Designing a nanobody against ribosomal protein uS11c

The target is small ribosomal subunit protein uS11c from Halimedineae: MKNLNILVIHIKATFNNTILTLTNKRGQVLIWVSAGSCGFKGTKKGTAFAAKKVVEIFQKKSNDYFVRCQKIQIFVSGIGPGRGKTLRGLNFQKLKKLILIREMTKIPHNGCRPPRKRRL

The starting nanobody, numbered sequentially along its chain, is: QVQLQESGGGLVQAGGSLRLSCVASGRISDLTLMVWFRQAPGKERKFVAAIMGGQAKYAESVKGRFTISRDNAKNTVHLQMNSLKPEDTAVYYCHSDHLYSDPEYWGKGTQVTVSS

The two are predicted to dock like this:
Amino acid sequence: MKNLNILVIHIKATFNNTILTLTNKRGQVLIWVSAGSCGFKGTKKGTAFAAKKVVEIFQKKSNDYFVRCQKIQIFVSGIGPGRGKTLRGLNFQKLKKLILIREMTKIPHNGCRPPRKRRL
Amino acid sequence: QVQLQESGGGLVQAGGSLRLSCVASGRISDLTLMVWFRQAPGKERKFVAAIMGGQAKYAESVKGRFTISRDNAKNTVHLQMNSLKPEDTAVYYCHSDHLYSDPEYWGKGTQVTVSS
């Protein structure tokens, strides 16, 4: 019987921030990185540049987990500039391990409040 | 909807301690990023400390002096601030950001004043 080690990468990329979180299947947080924790401030936290830095640090910190896991899922939320950068920047030699990308964005983005600069 | 209320601010002499609390009126979970920010007069808000699940991070200026902790059962986050310095004087804001839900939430802030 195989023991399956599944990791979940949670991406939240809004106009105000980029956050990457690594959990196991049970939802326990193993690693997280945000633009704020990387030193970006104010409006710079929501930029694509900040997202590239977040991905870079996240991959370095998570590498040992990635090597040892069997399968990876990605849950992505938000439509900010960091969304594309994080998805492309998670350059996985582990594409064979990636079994699921799930869209988690639920909020109507138009009409209620456009996700732009948020209050700090 | 989540509402955040900070408490525990006040006036303290340098070298002293304060414990801030942030109570959430709605659900918070291990997938909620809870953050303390501070804002000195005339300056932008700055990151102080954050916690998601059991993983905490700190701004370099507060490492070793401040400790963030959370109690999910009580929907509360704490910031223990030791060895306070006049440069720690600011309004401290609690902030929550859940990975999959609605907008970020901010508290109204609590004033911390450290006199020399």
């Amino acid at each position: 019987m195989k023991n399956l080690n599944i990791l979940v990468i949670h991406i939240k990329a809004t106009f105000n921030n980029t956050i990457l979180t690594l959990t196991n299947k049970r939802g326990q947080v193993l690693i997280w990185v945000s633009a704020g924790s990387c030193g970006f401030k104010g409006t710079k936290k929501g930029t694509a540049f900040a997202a590239k830095k977040v991905v870079e640090i996240f991959q370095k910190k998570s590498n040992d987990y990635f090597v040892r896991c069997q399968k990876i899922q990605i849950f992505v939320s938000g439509i900010g500039p960091g969304r594309g950068k994080t998805l492309r920047g998670l350059n996985f030699q582990k594409l064979k391990k990636l079994i699921l990308i799930r869209e988690m964005t639920k909020i109507p983005h138009n009409g209620c409040r456009p996700p732009r600069k948020r209050r700090l | 909807q989540v509402q955040l209320q900070e408490s525990g601010g006040g006036l303290v002499q340098a070298g002293g301690s304060l414990r801030l609390s942030c109570v959430a009126s709605g659900r918070i979970s291990d997938l909620t990023l809870m953050v303390w920010f501070r804002q000195a007069p005339g300056k932008e808000r700055k990151f102080v400390a954050a916690i998601m699940g059991g993983q905490a991070k700190y701004a370099e200026s507060v490492k070793g002096r401040f400790t963030i902790s959370r109690d999910n059962a009580k929907n509360t986050v704490h910031l223990q601030m030791n060895s306070l310095k006049p440069e720690d004087t600011a309004v401290y804001y609690c902030h929550s950001d859940h990975l999959y839900s609605d907008p970020e939430y901010w508290g109204k802030g609590t004033q911390v004043t450290v006199s020399s």

All structures and binding outcomes here are computer predictions, not measurements.

What does Met52→Lys do in the nanobody's CDR2 loop?

Result: Predicted binding is far weaker, and the starting design remains the current lead. Met52 rests against the target's Thr21, Val29 and Trp32, whereas the lysine variant has no reliable pose. Lysine is similarly long and flexible, but its charge probably suits this largely nonpolar patch poorly.

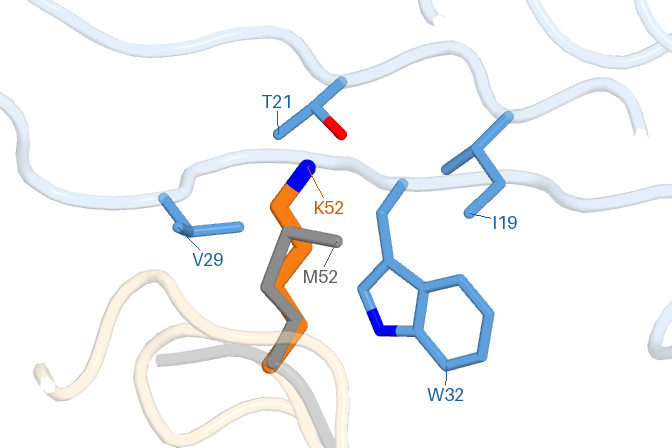
Met52→Lys laid onto the earlier pose, with the old side chain gray, the new one orange and the target's Ile19, Thr21, Val29 and Trp32 blue. These views use one predicted model apiece and draw its polar contacts as dashes; the discussion ignores those that don't recur across predictions.

How does Ile51→Leu + Ser101→Thr, in CDR2 and CDR3, fare?

Result: The pair underperforms in silico and is dropped. Either residue at 51 only grazes the target's Trp32. Thr101 makes a backbone hydrogen bond to the target's Lys12, which serine merely brushed, while the binder's Gln55 stops packing on Trp32. These contacts do not clearly explain the decline.

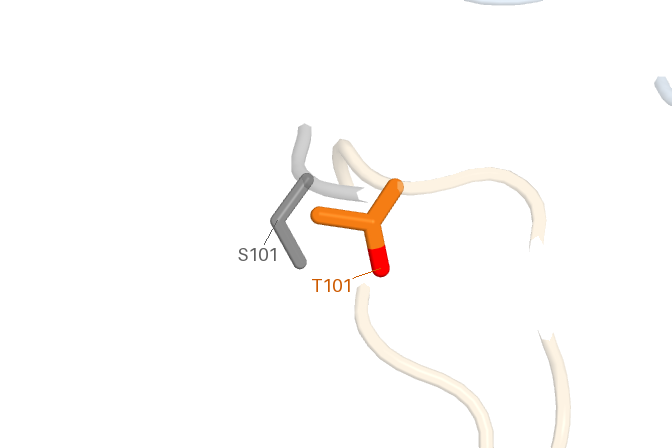
Ser101→Thr, with no target residue near enough to be drawn.

What happens with Ala50→Ile in CDR2?

Result: The predicted effect is strongly negative. Ala50 sits against the target's Trp32, and with isoleucine the complex cannot be placed with confidence. The space beside that ring may fit a methyl group but not a branched chain.

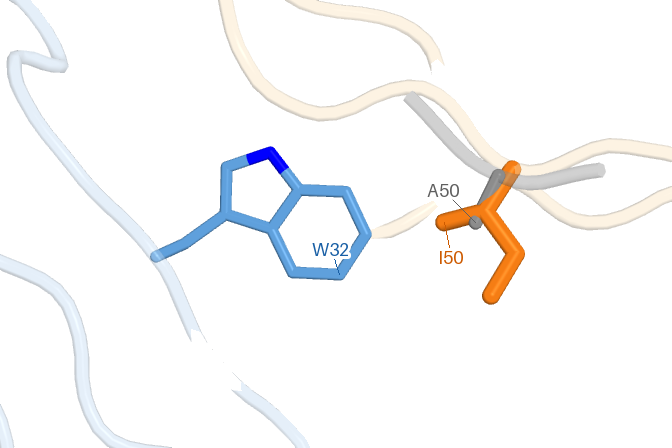
Ala50→Ile beside the target's Trp32.

What about Lys57→Phe, also in CDR2?

Result: This substitution is expected to hurt badly. Lys57 packs on the target's Trp32 and hydrogen-bonds to its backbone, though it lies near the target's like-charged Lys61. Phenylalanine removes the charge but gives no dependable pose, perhaps because its ring cannot donate that hydrogen bond.

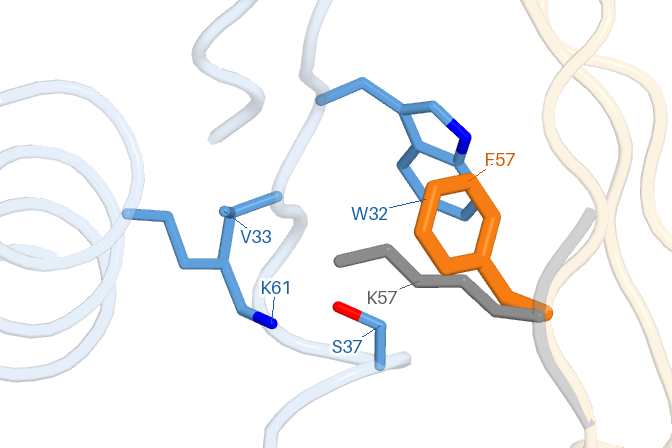
Lys57→Phe laid onto the earlier pose, near the target's Trp32, Val33, Ser37 and Lys61.

How does Tyr100→Leu in CDR3 compare with the current lead?

Result: It underperforms by a wide margin in silico. Tyr100 hydrogen-bonds to the target's His10 and packs against His10, Phe75 and Met104. The leucine variant's placement is uncertain, which suggests that hydrophobicity alone cannot replace the broad ring and its hydroxyl.

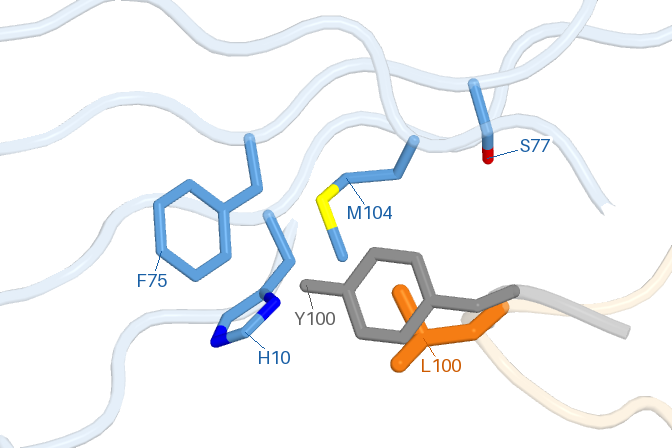
Tyr100→Leu among the target's His10, Phe75, Ser77 and Met104.

What comes of Ala50→Asn + Asp102→Phe, in CDR2 and CDR3?

Result: Predicted binding is much weaker. Ala50 lies against the target's Trp32 and Asp102 just reaches its Lys12, but no convincing complex emerges once both change. Asparagine may crowd Trp32, as isoleucine might have, though the loss of the acidic side chain could also matter.

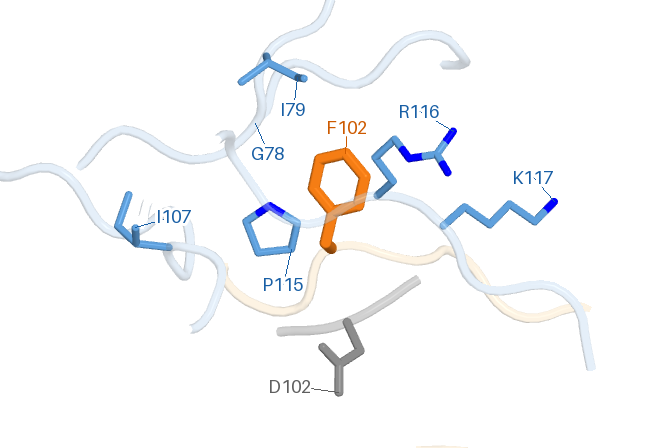
Asp102→Phe with the target's Gly78, Ile79, Ile107, Pro115, Arg116 and Lys117.

Turning to CDR1, what does Leu33→Trp do?

Result: It is expected to hurt greatly. Leu33 nestles against Ile19 and Trp32 on the target's strands, while the tryptophan variant settles into no trustworthy pose. A rigid double ring is probably too bulky here.

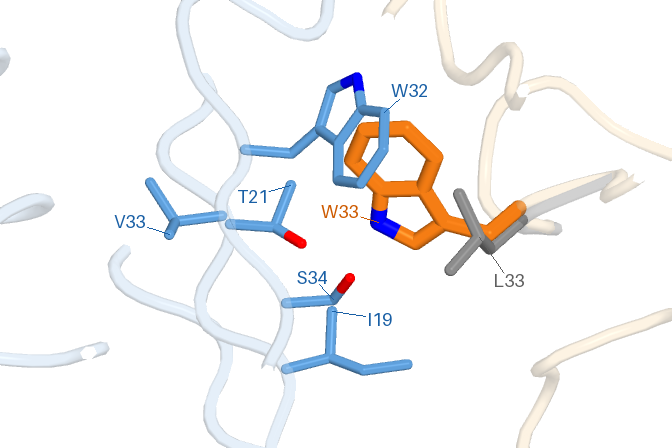
Leu33→Trp laid onto the earlier pose, by the target's Ile19, Thr21, Trp32, Val33 and Ser34.

What is the effect of Lys57→Asn + Tyr100→Pro, in CDR2 and CDR3?

Result: The predicted effect is large and negative. The variant has no reliable pose, having changed the residues that hydrogen-bond to the target's Trp32 backbone and His10. Asparagine may be too short, and proline lacks an aromatic ring and restricts the loop, but their effects cannot be separated.

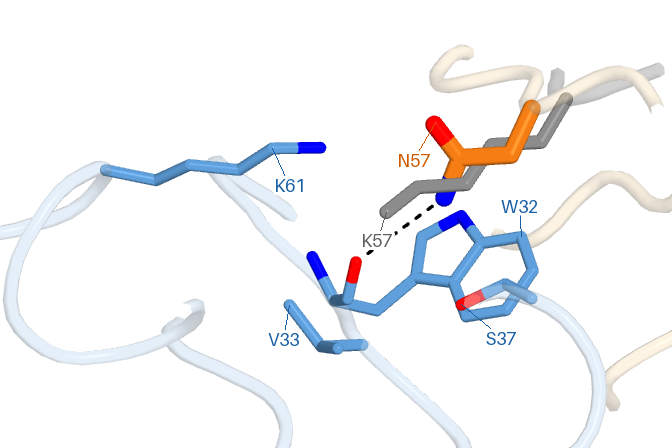
Lys57→Asn near the target's Trp32, Val33, Ser37 and Lys61.

How does Leu31→Arg in CDR1 turn out?

Result: Predicted binding is weaker, so leucine stays. Leu31 skims the target's Thr23, Gly27 and Val29, and arginine skims only Gly27 and Val29. The binder's Gln55 gains a hydrogen bond to the target's Leu30 backbone but loses its packing on Val29, Leu30 and Trp32, seemingly a poor trade.

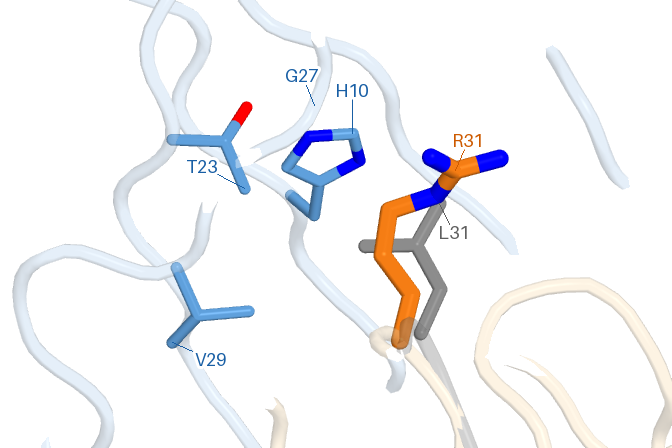
Leu31→Arg with the target's His10, Thr23, Gly27 and Val29.

What follows from Gly53→Arg in CDR2?

Result: The variant underperforms heavily in silico. Gly53 makes only glancing contact with the target's Val29, yet arginine leaves the binding mode unresolved. The loop may need glycine's small size or backbone freedom.

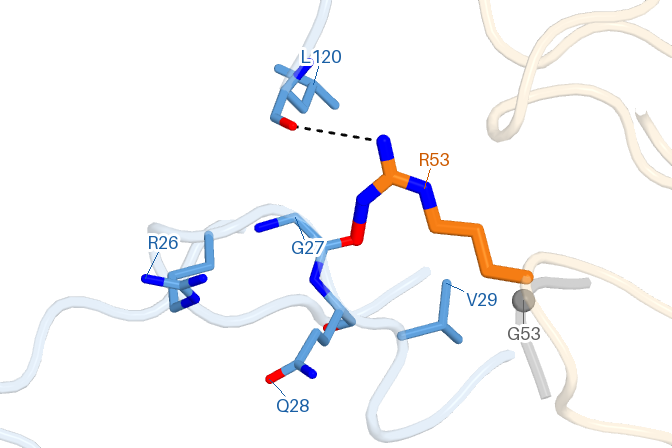
Gly53→Arg near the target's Arg26, Gly27, Gln28, Val29 and Leu120.

What does Leu33→Ala do in CDR1?

Result: Predicted binding is far weaker. Alanine trims away most of the side chain that meets the target's Ile19 and Trp32, and no credible pose remains. Taken with the tryptophan result, this suggests a site suited to a medium-sized nonpolar residue.

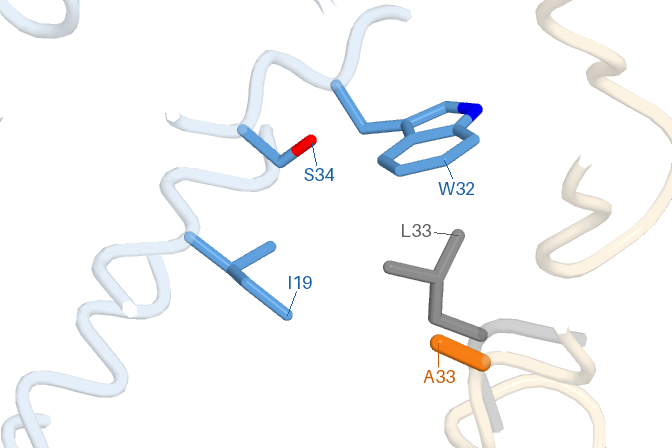
Leu33→Ala beside the target's Ile19, Trp32 and Ser34.

How does Met52→Phe in CDR2 perform?

Result: The predicted effect is sharply negative. Phenylalanine keeps the position nonpolar, yet the variant cannot be placed reliably. Methionine's slim, flexible chain probably fits among the target's Thr21, Val29 and Trp32 in a way a flat ring cannot.

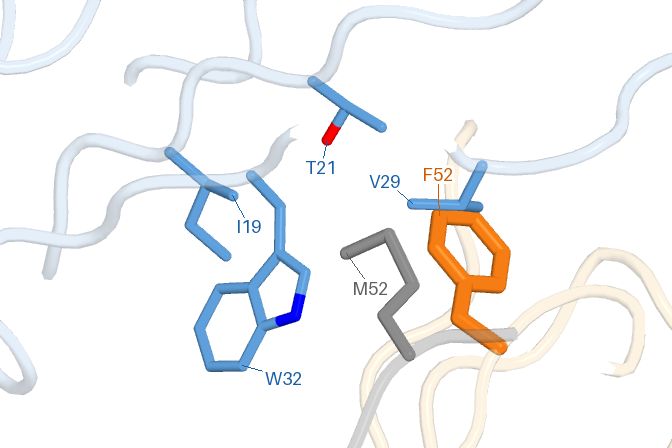
Met52→Phe among the target's Ile19, Thr21, Val29 and Trp32.

What about Asp30→Val + Leu99→Thr, in CDR1 and CDR3?

Result: Together they are expected to hurt considerably. Asp30 only brushes the target's Val29, whereas Leu99 packs on its His10, Ile19 and Thr21. The variant's pose is uncertain. A smaller, more polar residue at 99 is a plausible cause, but this step does not isolate it.

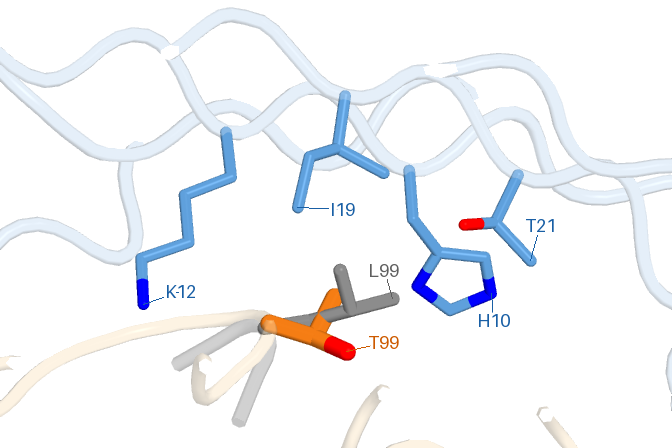
Leu99→Thr with the target's His10, Lys12, Ile19 and Thr21.

What does Leu31→His bring to CDR1?

Result: Predicted binding is about the same, and the starting design remains the current lead. Where leucine made only light contact, histidine packs on the target's Gly27 and hydrogen-bonds to its backbone. The binder's Gln55 loses its packing on the target's Val29, which may offset the gain.

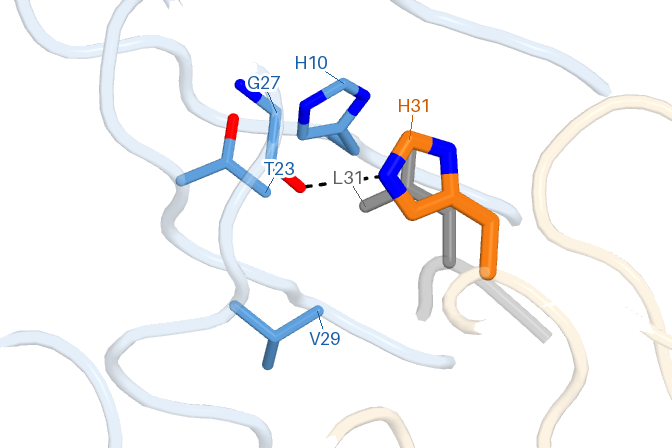
Leu31→His near the target's His10, Thr23, Gly27 and Val29.

How does Lys57→Gln in CDR2 fare?

Result: It outperforms in silico and becomes the current lead. Glutamine keeps both the packing on the target's Trp32 and the hydrogen bond to its backbone, and adds a hydrogen bond to Ser37 in a target helix. It also removes the positive charge near the target's Lys61. A long, neutral amide thus seems to keep lysine's useful contacts without the repulsion. Elsewhere, the binder's Tyr100 gains packing on the target's Ser77, while Gln55 loses its packing on Trp32.

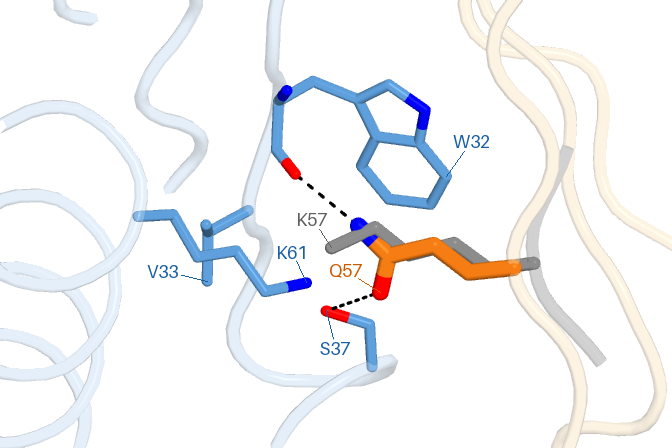
Lys57→Gln with the target's Trp32, Val33, Ser37 and Lys61.

What does Gln57→Val do at the same position?

Result: Predicted binding is much weaker, so Gln57 stays. Valine still packs on the target's Trp32, but the hydrogen bonds to that residue's backbone and to Ser37 are gone. As with phenylalanine, being uncharged is apparently not enough without a polar group that reaches the target.

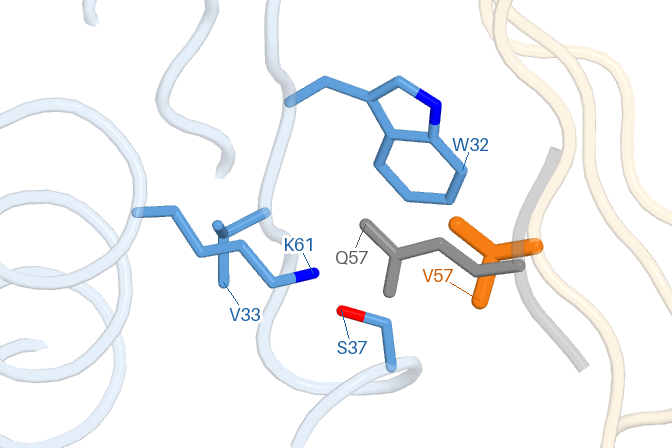
Gln57→Val beside the target's Trp32, Val33, Ser37 and Lys61.

What comes of Met52→Leu + Gln57→Lys, both in CDR2?

Result: The predicted effect is strongly negative, and neither is kept. Leu52 packs on the target's Thr21 and Trp32 but misses Val29. Lys57 keeps its contacts with Trp32, but rests against Ser37 without the hydrogen bond. Lysine alone trailed glutamine by less, so leucine probably adds to the loss.

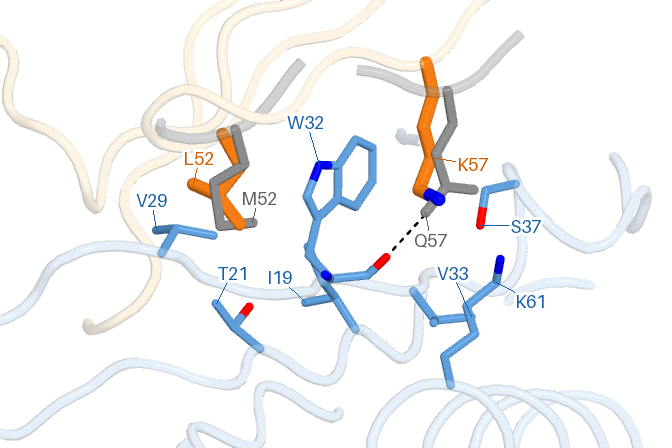
Met52→Leu + Gln57→Lys with the target's Ile19, Thr21, Val29, Trp32, Val33, Ser37 and Lys61.

What is the effect of Leu99→Ile in CDR3?

Result: This substitution is expected to help, and it joins Gln57 in the current lead. Leucine packed on the target's His10, Ile19 and Thr21, whereas isoleucine packs only on His10, so the contacts do not explain the gain. Branching closer to the backbone might steady the loop, but that is conjecture.

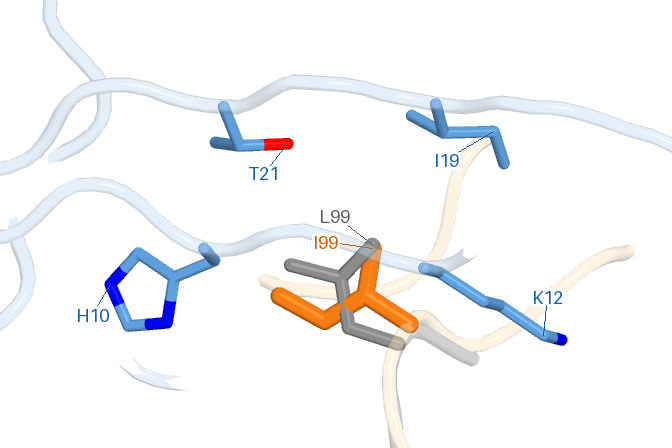
Leu99→Ile among the target's His10, Lys12, Ile19 and Thr21.

How does Leu31→Phe + Asp97→Glu, in CDR1 and CDR3, turn out?

Result: Predicted binding is stronger, and both are carried forward. Phe31 packs on the target's His10, Thr23 and Val29, where leucine had only glancing contacts. Glu97 keeps aspartate's salt bridge to the target's Lys12 and its packing on Ile19. It also packs on Lys12 and Asn17 and hydrogen-bonds to Asn17. The binder's Ile99 now meets the target's Ile19, while Tyr100 loses its packing on Phe75. The larger ring and the longer acid may each reach more of the surface, but neither can be credited alone.

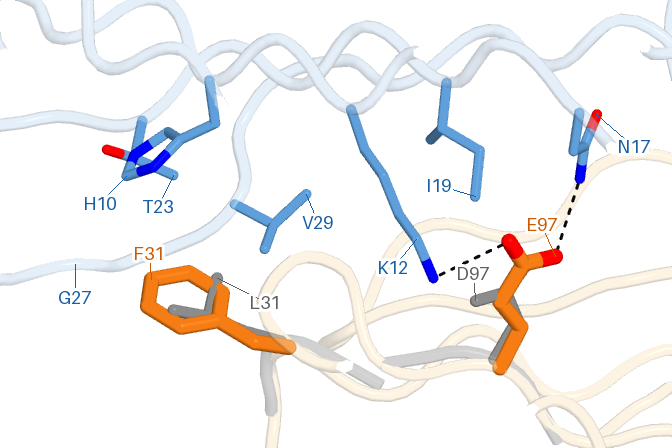
Leu31→Phe + Asp97→Glu with the target's His10, Lys12, Asn17, Ile19, Thr23, Gly27 and Val29.

The best design overall carries Leu31→Phe + Lys57→Gln + Asp97→Glu + Leu99→Ile. Its interface is confidently modelled, and its predicted binding is far stronger than the starting nanobody's.

Its sequence is: QVQLQESGGGLVQAGGSLRLSCVASGRISDFTLMVWFRQAPGKERKFVAAIMGGQAQYAESVKGRFTISRDNAKNTVHLQMNSLKPEDTAVYYCHSEHIYSDPEYWGKGTQVTVSS

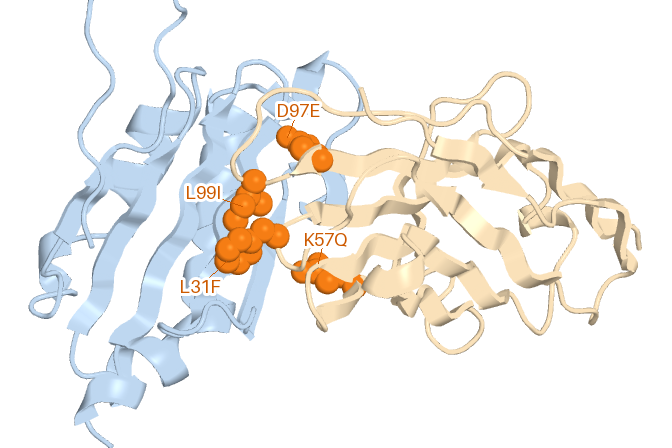
The whole final complex, with the target pale blue, the binder pale orange and the side chains that differ from the start as orange spheres.

What does this target want from a binder? Around its Trp32, the predictions favor closely fitted nonpolar side chains: a medium-sized leucine at binder position 33, a small alanine at 50 and a flexible methionine at 52. At 57 they favor glutamine, which is neutral and long enough to hydrogen-bond to both the target's Trp32 backbone and Ser37. The binder's Gln55 also makes a backbone hydrogen bond to Trp32, though it was never varied.

Around the target's His10 and Lys12, the predictions favor tyrosine at binder position 100 and isoleucine at 99. They also favor, as a pair, phenylalanine at 31 for packing and glutamate at 97 for the salt bridge. The binder's His98 and Ser101 add backbone hydrogen bonds to Lys12.

The predictions argue against extra bulk at binder positions 33, 50, 52 and 53, shrinking Leu33, and giving up Tyr100's ring and hydroxyl. They also disfavor positive charge at 31, 52 and 57, and a purely nonpolar side chain at 57.